A histidine on one of the target's helices stands at the centre of this binding site, between a hydrophobic patch and the loops that border it. The target is a PaaI family thioesterase from an Alphaproteobacteria bacterium, and the binder is a helical miniprotein of 81 residues.

Target sequence: MTLQLPDGYSEIVMENPFLDLVGPIYGRDNEGRIEIGLYADDRHKNPGGVVHGGLLMTLVDNLMGATIHHTVGARYAATVSLNCDFLSATKPGEWISGIGEVTRHTRSMVFIRGDIKADDRLVMSATGIFKFLDKPTTR

Starting binder sequence: SEAELTKEWIKAFVALFGLNNAVFGWMAAGRDPERAAYLKRKVDETLAVVRRLIRETGDPALLRALRQVESELEELRRELN

All structures and outcomes described here are computed, from predicted complexes assessed at their interface, and none is measured.

That histidine, His69, is surrounded by Phe13, Leu16, Phe17 and Asn20 of the binder's first helix and hydrogen-bonds to Glu72 of its third. The first helix supplies most of the interface, while the second reaches the target's Glu15.

## Design 1: Val14→Phe

Val14, in the first helix, rests against the target's Ile12 and Met14. With phenylalanine in its place, predicted affinity increases, and this design becomes the running best. The ring keeps both partners and extends to Ile34, Ile36 and Ala66 of the target, probably filling hydrophobic space that valine is too short to reach.

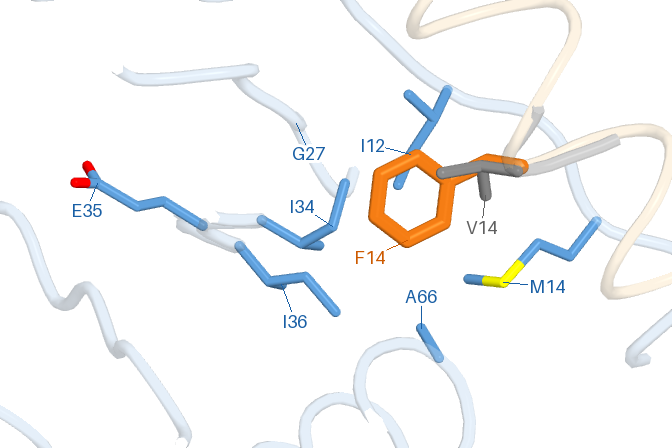
Val14→Phe, with the old side chain in gray, the new one in orange and target residues, including Ile12, Met14, Ile34, Ile36 and Ala66, in blue. In every panel, a dashed line is a polar contact in that particular model; the text follows the consensus of the predictions, so the two can differ.

## Design 2: Trp9→Tyr/Phe24→Trp/Met27→Lys/Val50→Ala

Trp9 lies against the target's Asp29 and His70. Farther along the helix, Phe24 meets Tyr76, Leu133 and Pro136, and Met27 meets Lys135 and Pro136; Val50, in the second helix, has no lasting target contact. The modelled interaction gets stronger, and all four substitutions join Phe14 in the running best.

Tyr9 hydrogen-bonds to His70, the larger Trp24 adds Lys135 to its partners, and Lys27 retains only Pro136. The binder's Asn20 also gains a hydrogen bond to the backbone of target Arg75. The polar contacts and broader ring are plausible contributors, but no substitution is tested alone.

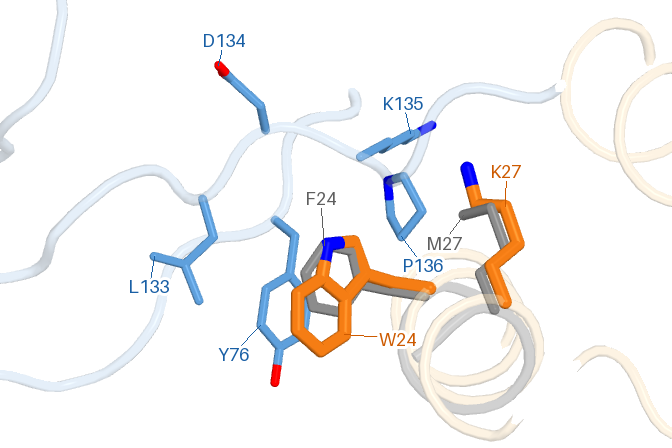
Phe24→Trp/Met27→Lys beside the target's Tyr76 and Leu133 to Pro136.

## Design 3: Lys27→Ser

The newly placed Lys27 touches the target's Pro136. Shortening it to serine is predicted to be neutral, so lysine stays. Serine still reaches the proline, and binder Trp24 forms a hydrogen bond to the backbone of Asp134. A long side chain seems unnecessary here.

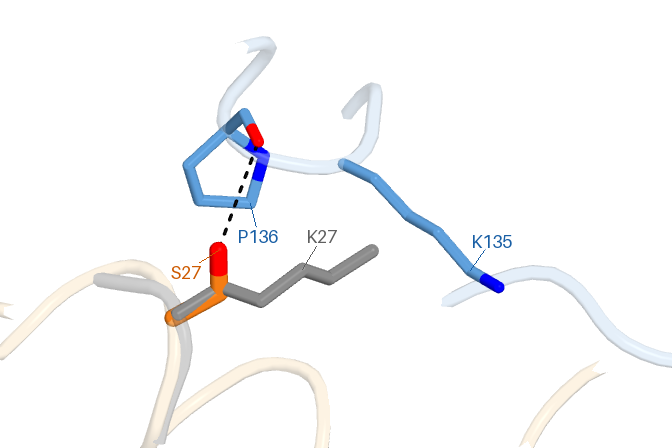
Lys27→Ser with the target's Lys135 and Pro136.

## Design 4: Glu34→Ala/Ala48→Val/Asp59→Ser/Glu79→Gln

None of these binder residues holds a steady target contact in the running best, although Glu79 pairs with Lys135 in the starting model. Predicted affinity is essentially unchanged, and the substitutions are not kept. The replacements do not engage the target either, which probably explains why removing the acidic groups matters so little.

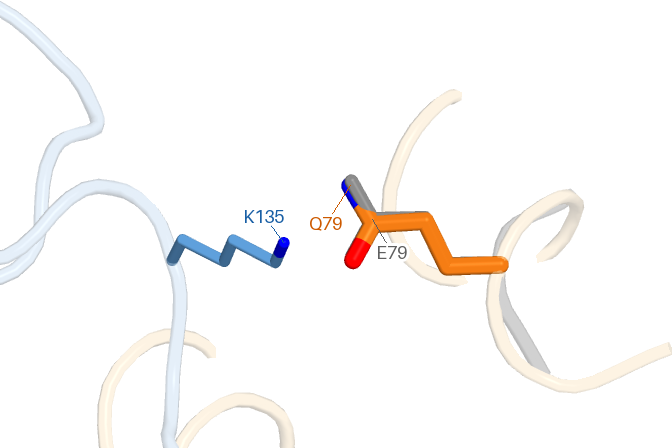
Glu79→Gln and the target's Lys135.

## Design 5: Lys11→Glu/Phe17→Tyr/Ala28→Val/Glu79→Arg

Lys11 lies on the target's Ser10, and Phe17 sits among Met14, Gly65, Ala66 and His69. Ala28 only grazes Pro136, and Glu79 has no regular partner. There is neither a predicted gain nor a loss, and the running best stands.

Tyr17 preserves the contacts of phenylalanine, suggesting that either ring fits. Glu11 adds a hydrogen bond to Ser10, while binder Trp24 and Lys27 leave Pro136, so small effects may cancel.

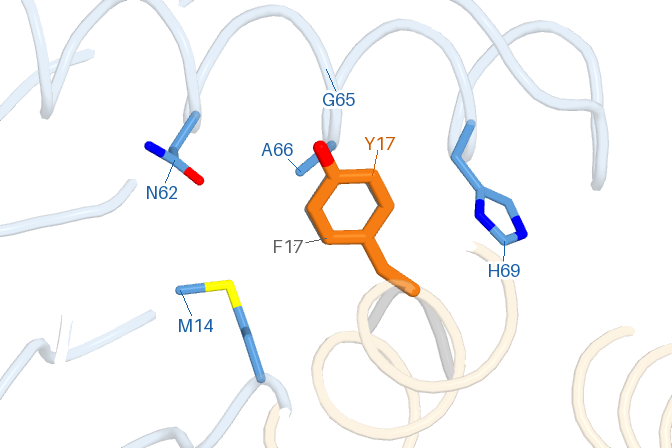
Phe17→Tyr among the target's Met14, Asn62, Gly65, Ala66 and His69.

## Design 6: Glu79→Ile

Glu79, unengaged near the end of the third helix, now changes alone. The modelled interaction holds steady, and glutamate is retained. Isoleucine finds no target partner, and only peripheral contacts shift. Like the glutamine and arginine variants, this suggests that position 79 contributes little.

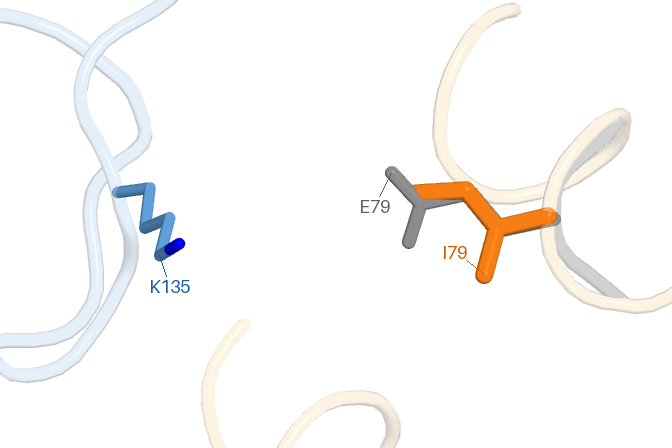
Glu79→Ile and the target's Lys135.

## Design 7: Ile10→Tyr

Ile10 lies across the target's strand residues Gly27, Arg28, Asp29 and Ile34. With tyrosine, predicted affinity falls, and the substitution is dropped. The new residue hydrogen-bonds to Asp29 and still touches Ile34 but gives up Gly27 and Arg28; hydrogen bonds to the target backbone at Ala74 and Arg75 also disappear. A compact, branched side chain apparently fits these strands better, and the added hydrogen bond does not compensate.

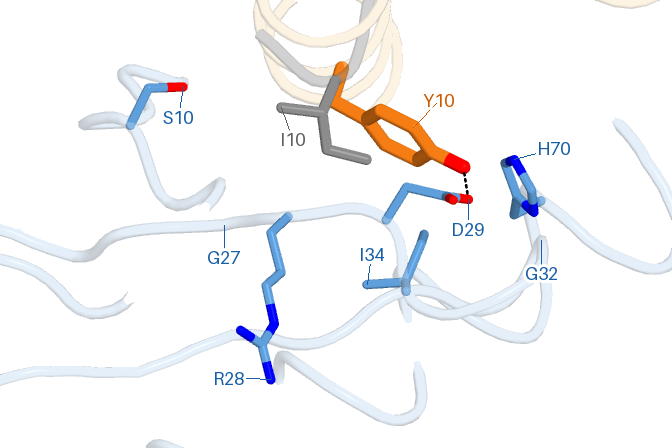
Ile10→Tyr with target residues including Gly27, Arg28, Asp29 and Ile34.

## Design 8: Lys11→Arg/Phe14→Trp/Leu16→Met/Phe17→Met

Lys11 touches the target's Ser10 and Leu16 its His69, while Phe14 occupies the hydrophobic patch and Phe17 spans Met14, Gly65, Ala66 and His69. The result is a large predicted loss, and nothing is carried forward.

Arg11 and Met16 keep their partners, but Trp14 misses Ile36, Met17 loses Met14 and Gly65, and binder Tyr9 no longer bonds to His70. Poorer packing at the two phenylalanine sites is a likely cause, though their shares cannot be separated.

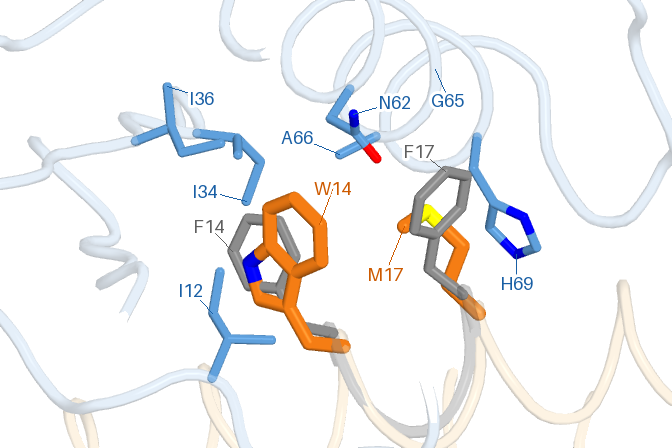
Phe14→Trp/Phe17→Met with target residues including Ile12, Ile34, Ile36, Ala66 and His69.

## Design 9: Ala61→Ser

Ala61 sits in the third helix, away from the target. Serine leaves predicted affinity about where it was and is not adopted. It makes no target contact and alters none, as expected outside the interface.

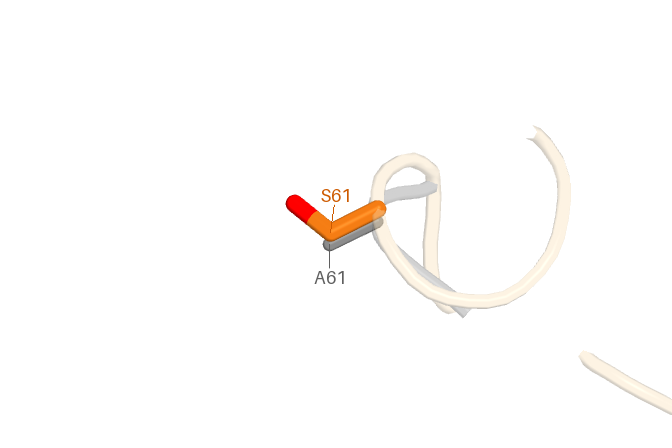
Ala61→Ser, with no target residue near enough to be drawn.

## Design 10: Lys11→Pro/Phe14→His/Tyr38→Arg/Glu72→Leu

Lys11 contacts the target's Ser10 and Phe14 the hydrophobic patch. Tyr38 hydrogen-bonds to Glu15, and Glu72 to both His69 and the backbone of Ala74. Predicted affinity decreases sharply, leaving the running best in place.

His14 reaches only Ile12 and Met14, and Leu72 touches Ala74 without either hydrogen bond. Pro11 still meets Ser10 but, lacking a backbone amide hydrogen, may strain the helix. Any of these could outweigh the new salt bridge between Arg38 and Glu15.

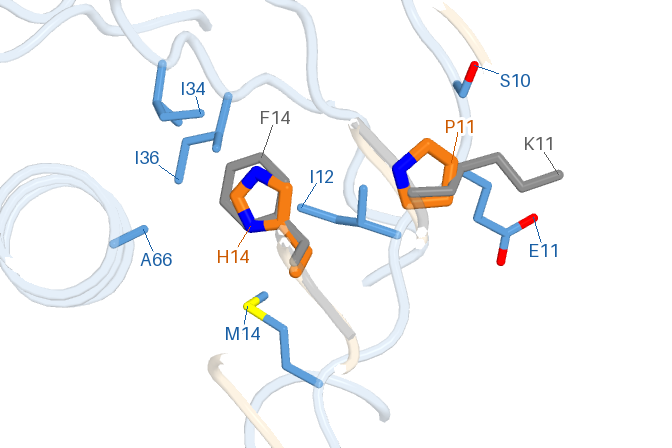
Lys11→Pro/Phe14→His with target residues including Ser10, Ile12, Met14, Ile34 and Ile36.

## Design 11: Phe17→Asp/Leu19→Ala/Ala28→Pro/Tyr38→Gln

Phe17 covers the target's Met14, Gly65, Ala66 and His69; Leu19 and Tyr38 both meet Glu15, and Ala28 brushes Pro136. The modelled interaction gets much weaker, and the design is set aside.

Asp17 hydrogen-bonds to His69 but leaves Met14 and Gly65. Ala19 scarcely reaches Glu15, Gln38 loses it, and Pro28 settles on Pro136. Putting a charge on a largely nonpolar surface is probably costly, although the other substitutions may contribute. New salt bridges to the target's Glu15 and Lys135 do not make up the difference.

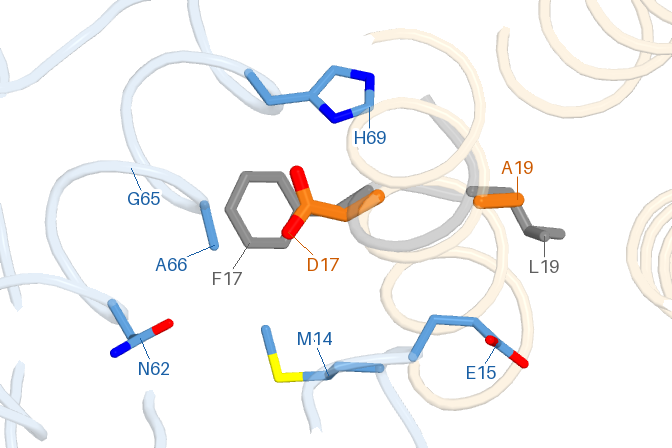
Phe17→Asp/Leu19→Ala with target residues including Met14, Glu15, Gly65, Ala66 and His69.

## Design 12: Tyr9→Met/Ile10→Leu/Phe14→Trp/Lys42→Glu

Tyr9 engages the target's Asp29 and His70, Ile10 the strands and Phe14 the hydrophobic patch, while Lys42 is just within reach of Glu15. The combination is predicted to be strongly deleterious and is not kept.

Met9 holds no steady contact, Leu10 loses Gly27 and Ile34, and Glu42 brings a like charge close to Glu15. Trp14 again misses Ile36, hinting that shape matters more than bulk, although tryptophan is not tested alone here.

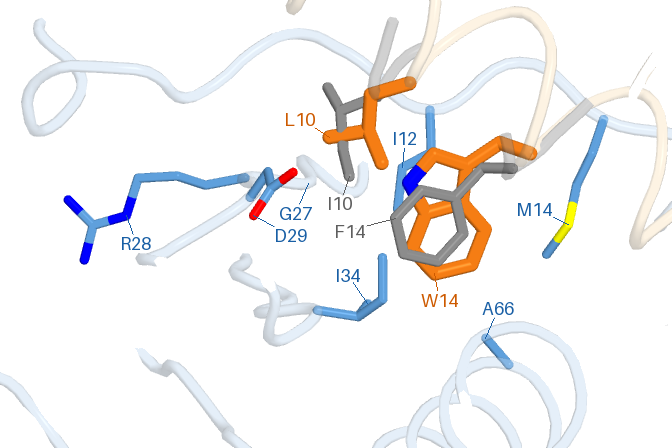
Ile10→Leu/Phe14→Trp with the target's Ile12, Met14, Gly27 to Asp29, Ile34 and Ala66.

## Design 13: Lys7→Arg/Phe13→Ala/Phe17→Tyr/Tyr38→Leu

Lys7 touches the target's Gly8, and Phe13 nestles against Ile34, His69 and His70. Phe17 lies between Met14 and the target helix, and Tyr38 bonds to Glu15. Predicted affinity decreases, so the running best is unchanged.

Arg7 and Tyr17 maintain the existing contacts, whereas Ala13 and Leu38 disengage; binder Lys42 now pairs with Glu15. Since Tyr17 appears tolerated in design 5, the missing rings at positions 13 and 38 are the likelier causes.

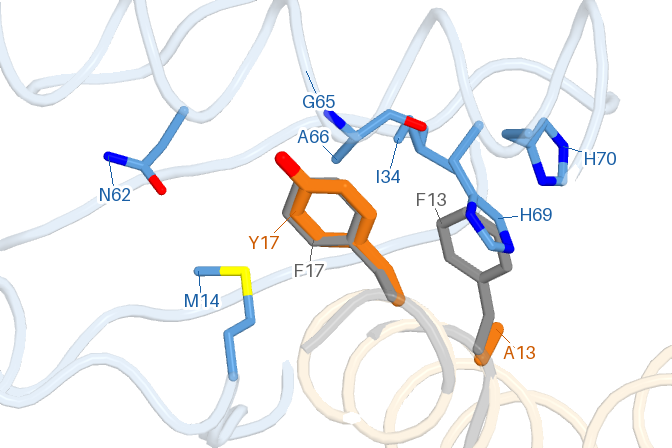
Phe13→Ala/Phe17→Tyr with target residues including Met14, Ile34, His69 and His70.

## Design 14: Ala22→Lys

Ala22, in the first helix, makes only glancing contact with the target's Glu15. Lysine is predicted to be neutral and is not retained. It lies along Glu15 and hydrogen-bonds to the backbone of Met14, but binder Leu19 loses Glu15, Ile10 loses Ile34 and Trp24 loses Pro136. The design seems to exchange contacts of similar worth.

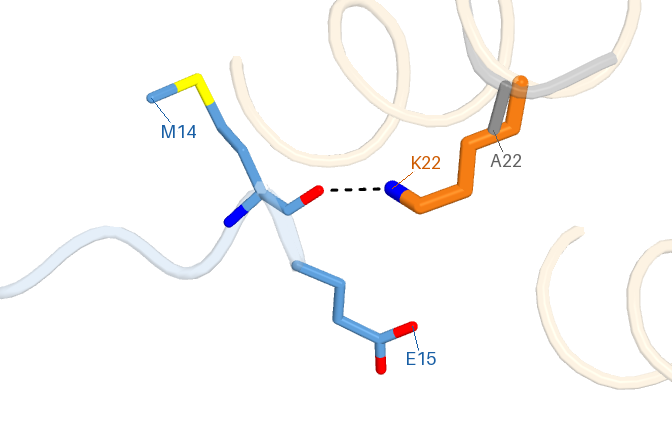
Ala22→Lys beside the target's Met14 and Glu15.

## Design 15: Lys27→Arg

Lys27 rests on Pro136 in the target's C-terminal loop. With arginine, the modelled interaction is about as strong as before, and lysine remains. Arg27 also reaches Lys135, which forms a salt bridge with binder Glu75. As serine does equally well, contacts at this edge probably count for little, perhaps because water competes for them.

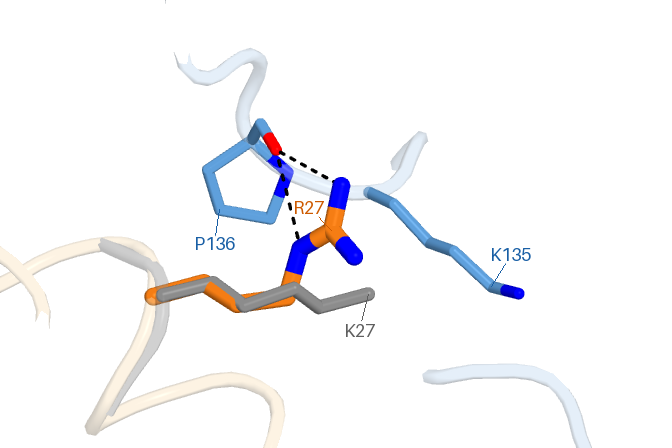
Lys27→Arg with the target's Lys135 and Pro136.

## Design 16: Leu16→Phe

Leu16 leans on the target's His69. Phenylalanine brings a predicted loss, and leucine is kept. The ring lies on Ala74 instead, binder Glu72 loses its hydrogen bonds to His69 and Ala74, and Asn20 switches from the backbone of Arg75 to that of Ala74. The larger side chain appears to disrupt the polar network around the histidine.

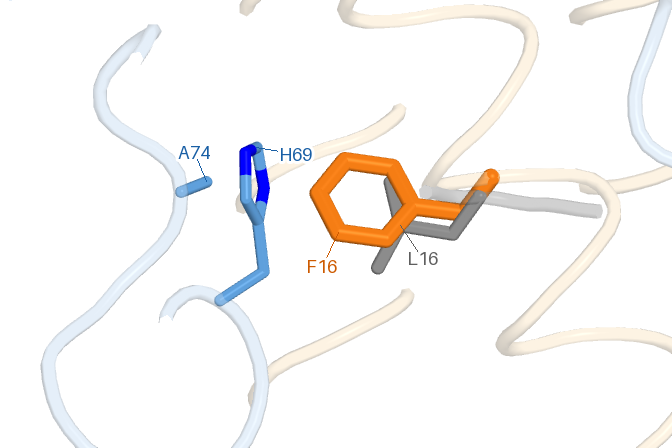
Leu16→Phe with the target's His69 and Ala74.

## What the target asks of a binder

The best design overall is design 2, which carries Trp9→Tyr/Val14→Phe/Phe24→Trp/Met27→Lys/Val50→Ala. Its predicted affinity is far above that of the starting binder, and its interface is modelled with confidence.

Final binder sequence: SEAELTKEYIKAFFALFGLNNAVWGWKAAGRDPERAAYLKRKVDETLAVARRLIRETGDPALLRALRQVESELEELRRELN

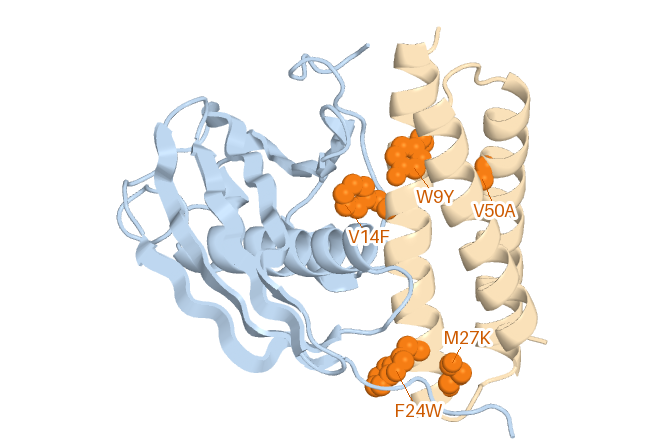
The whole final complex, with the target in pale blue, the binder in pale orange and side chains that differ from the start as orange spheres.

The predictions favor a helix with a closely fitted hydrophobic face. The clearest evidence, from single substitutions, supports phenylalanine at binder position 14 for the hydrophobic patch, isoleucine at 10 for the strands and leucine at 16 beside His69. Combined substitutions suggest keeping phenylalanine at 13 and phenylalanine or tyrosine at 17, flanked by Tyr9 and Trp24. Around this core, the best model has hydrogen bonds from the binder's Tyr9, Asn20, Tyr38 and Glu72.

The predictions disfavor the aromatic replacements tried at 10 and 16 and, less certainly, tryptophan or histidine at 14, methionine or aspartate at 17, alanine at 13, proline at 11 and an acidic residue facing the target's Glu15. Binder positions 22, 27, 61 and 79 tolerate the changes tried, but extra polar contacts at the rim bring no predicted gain.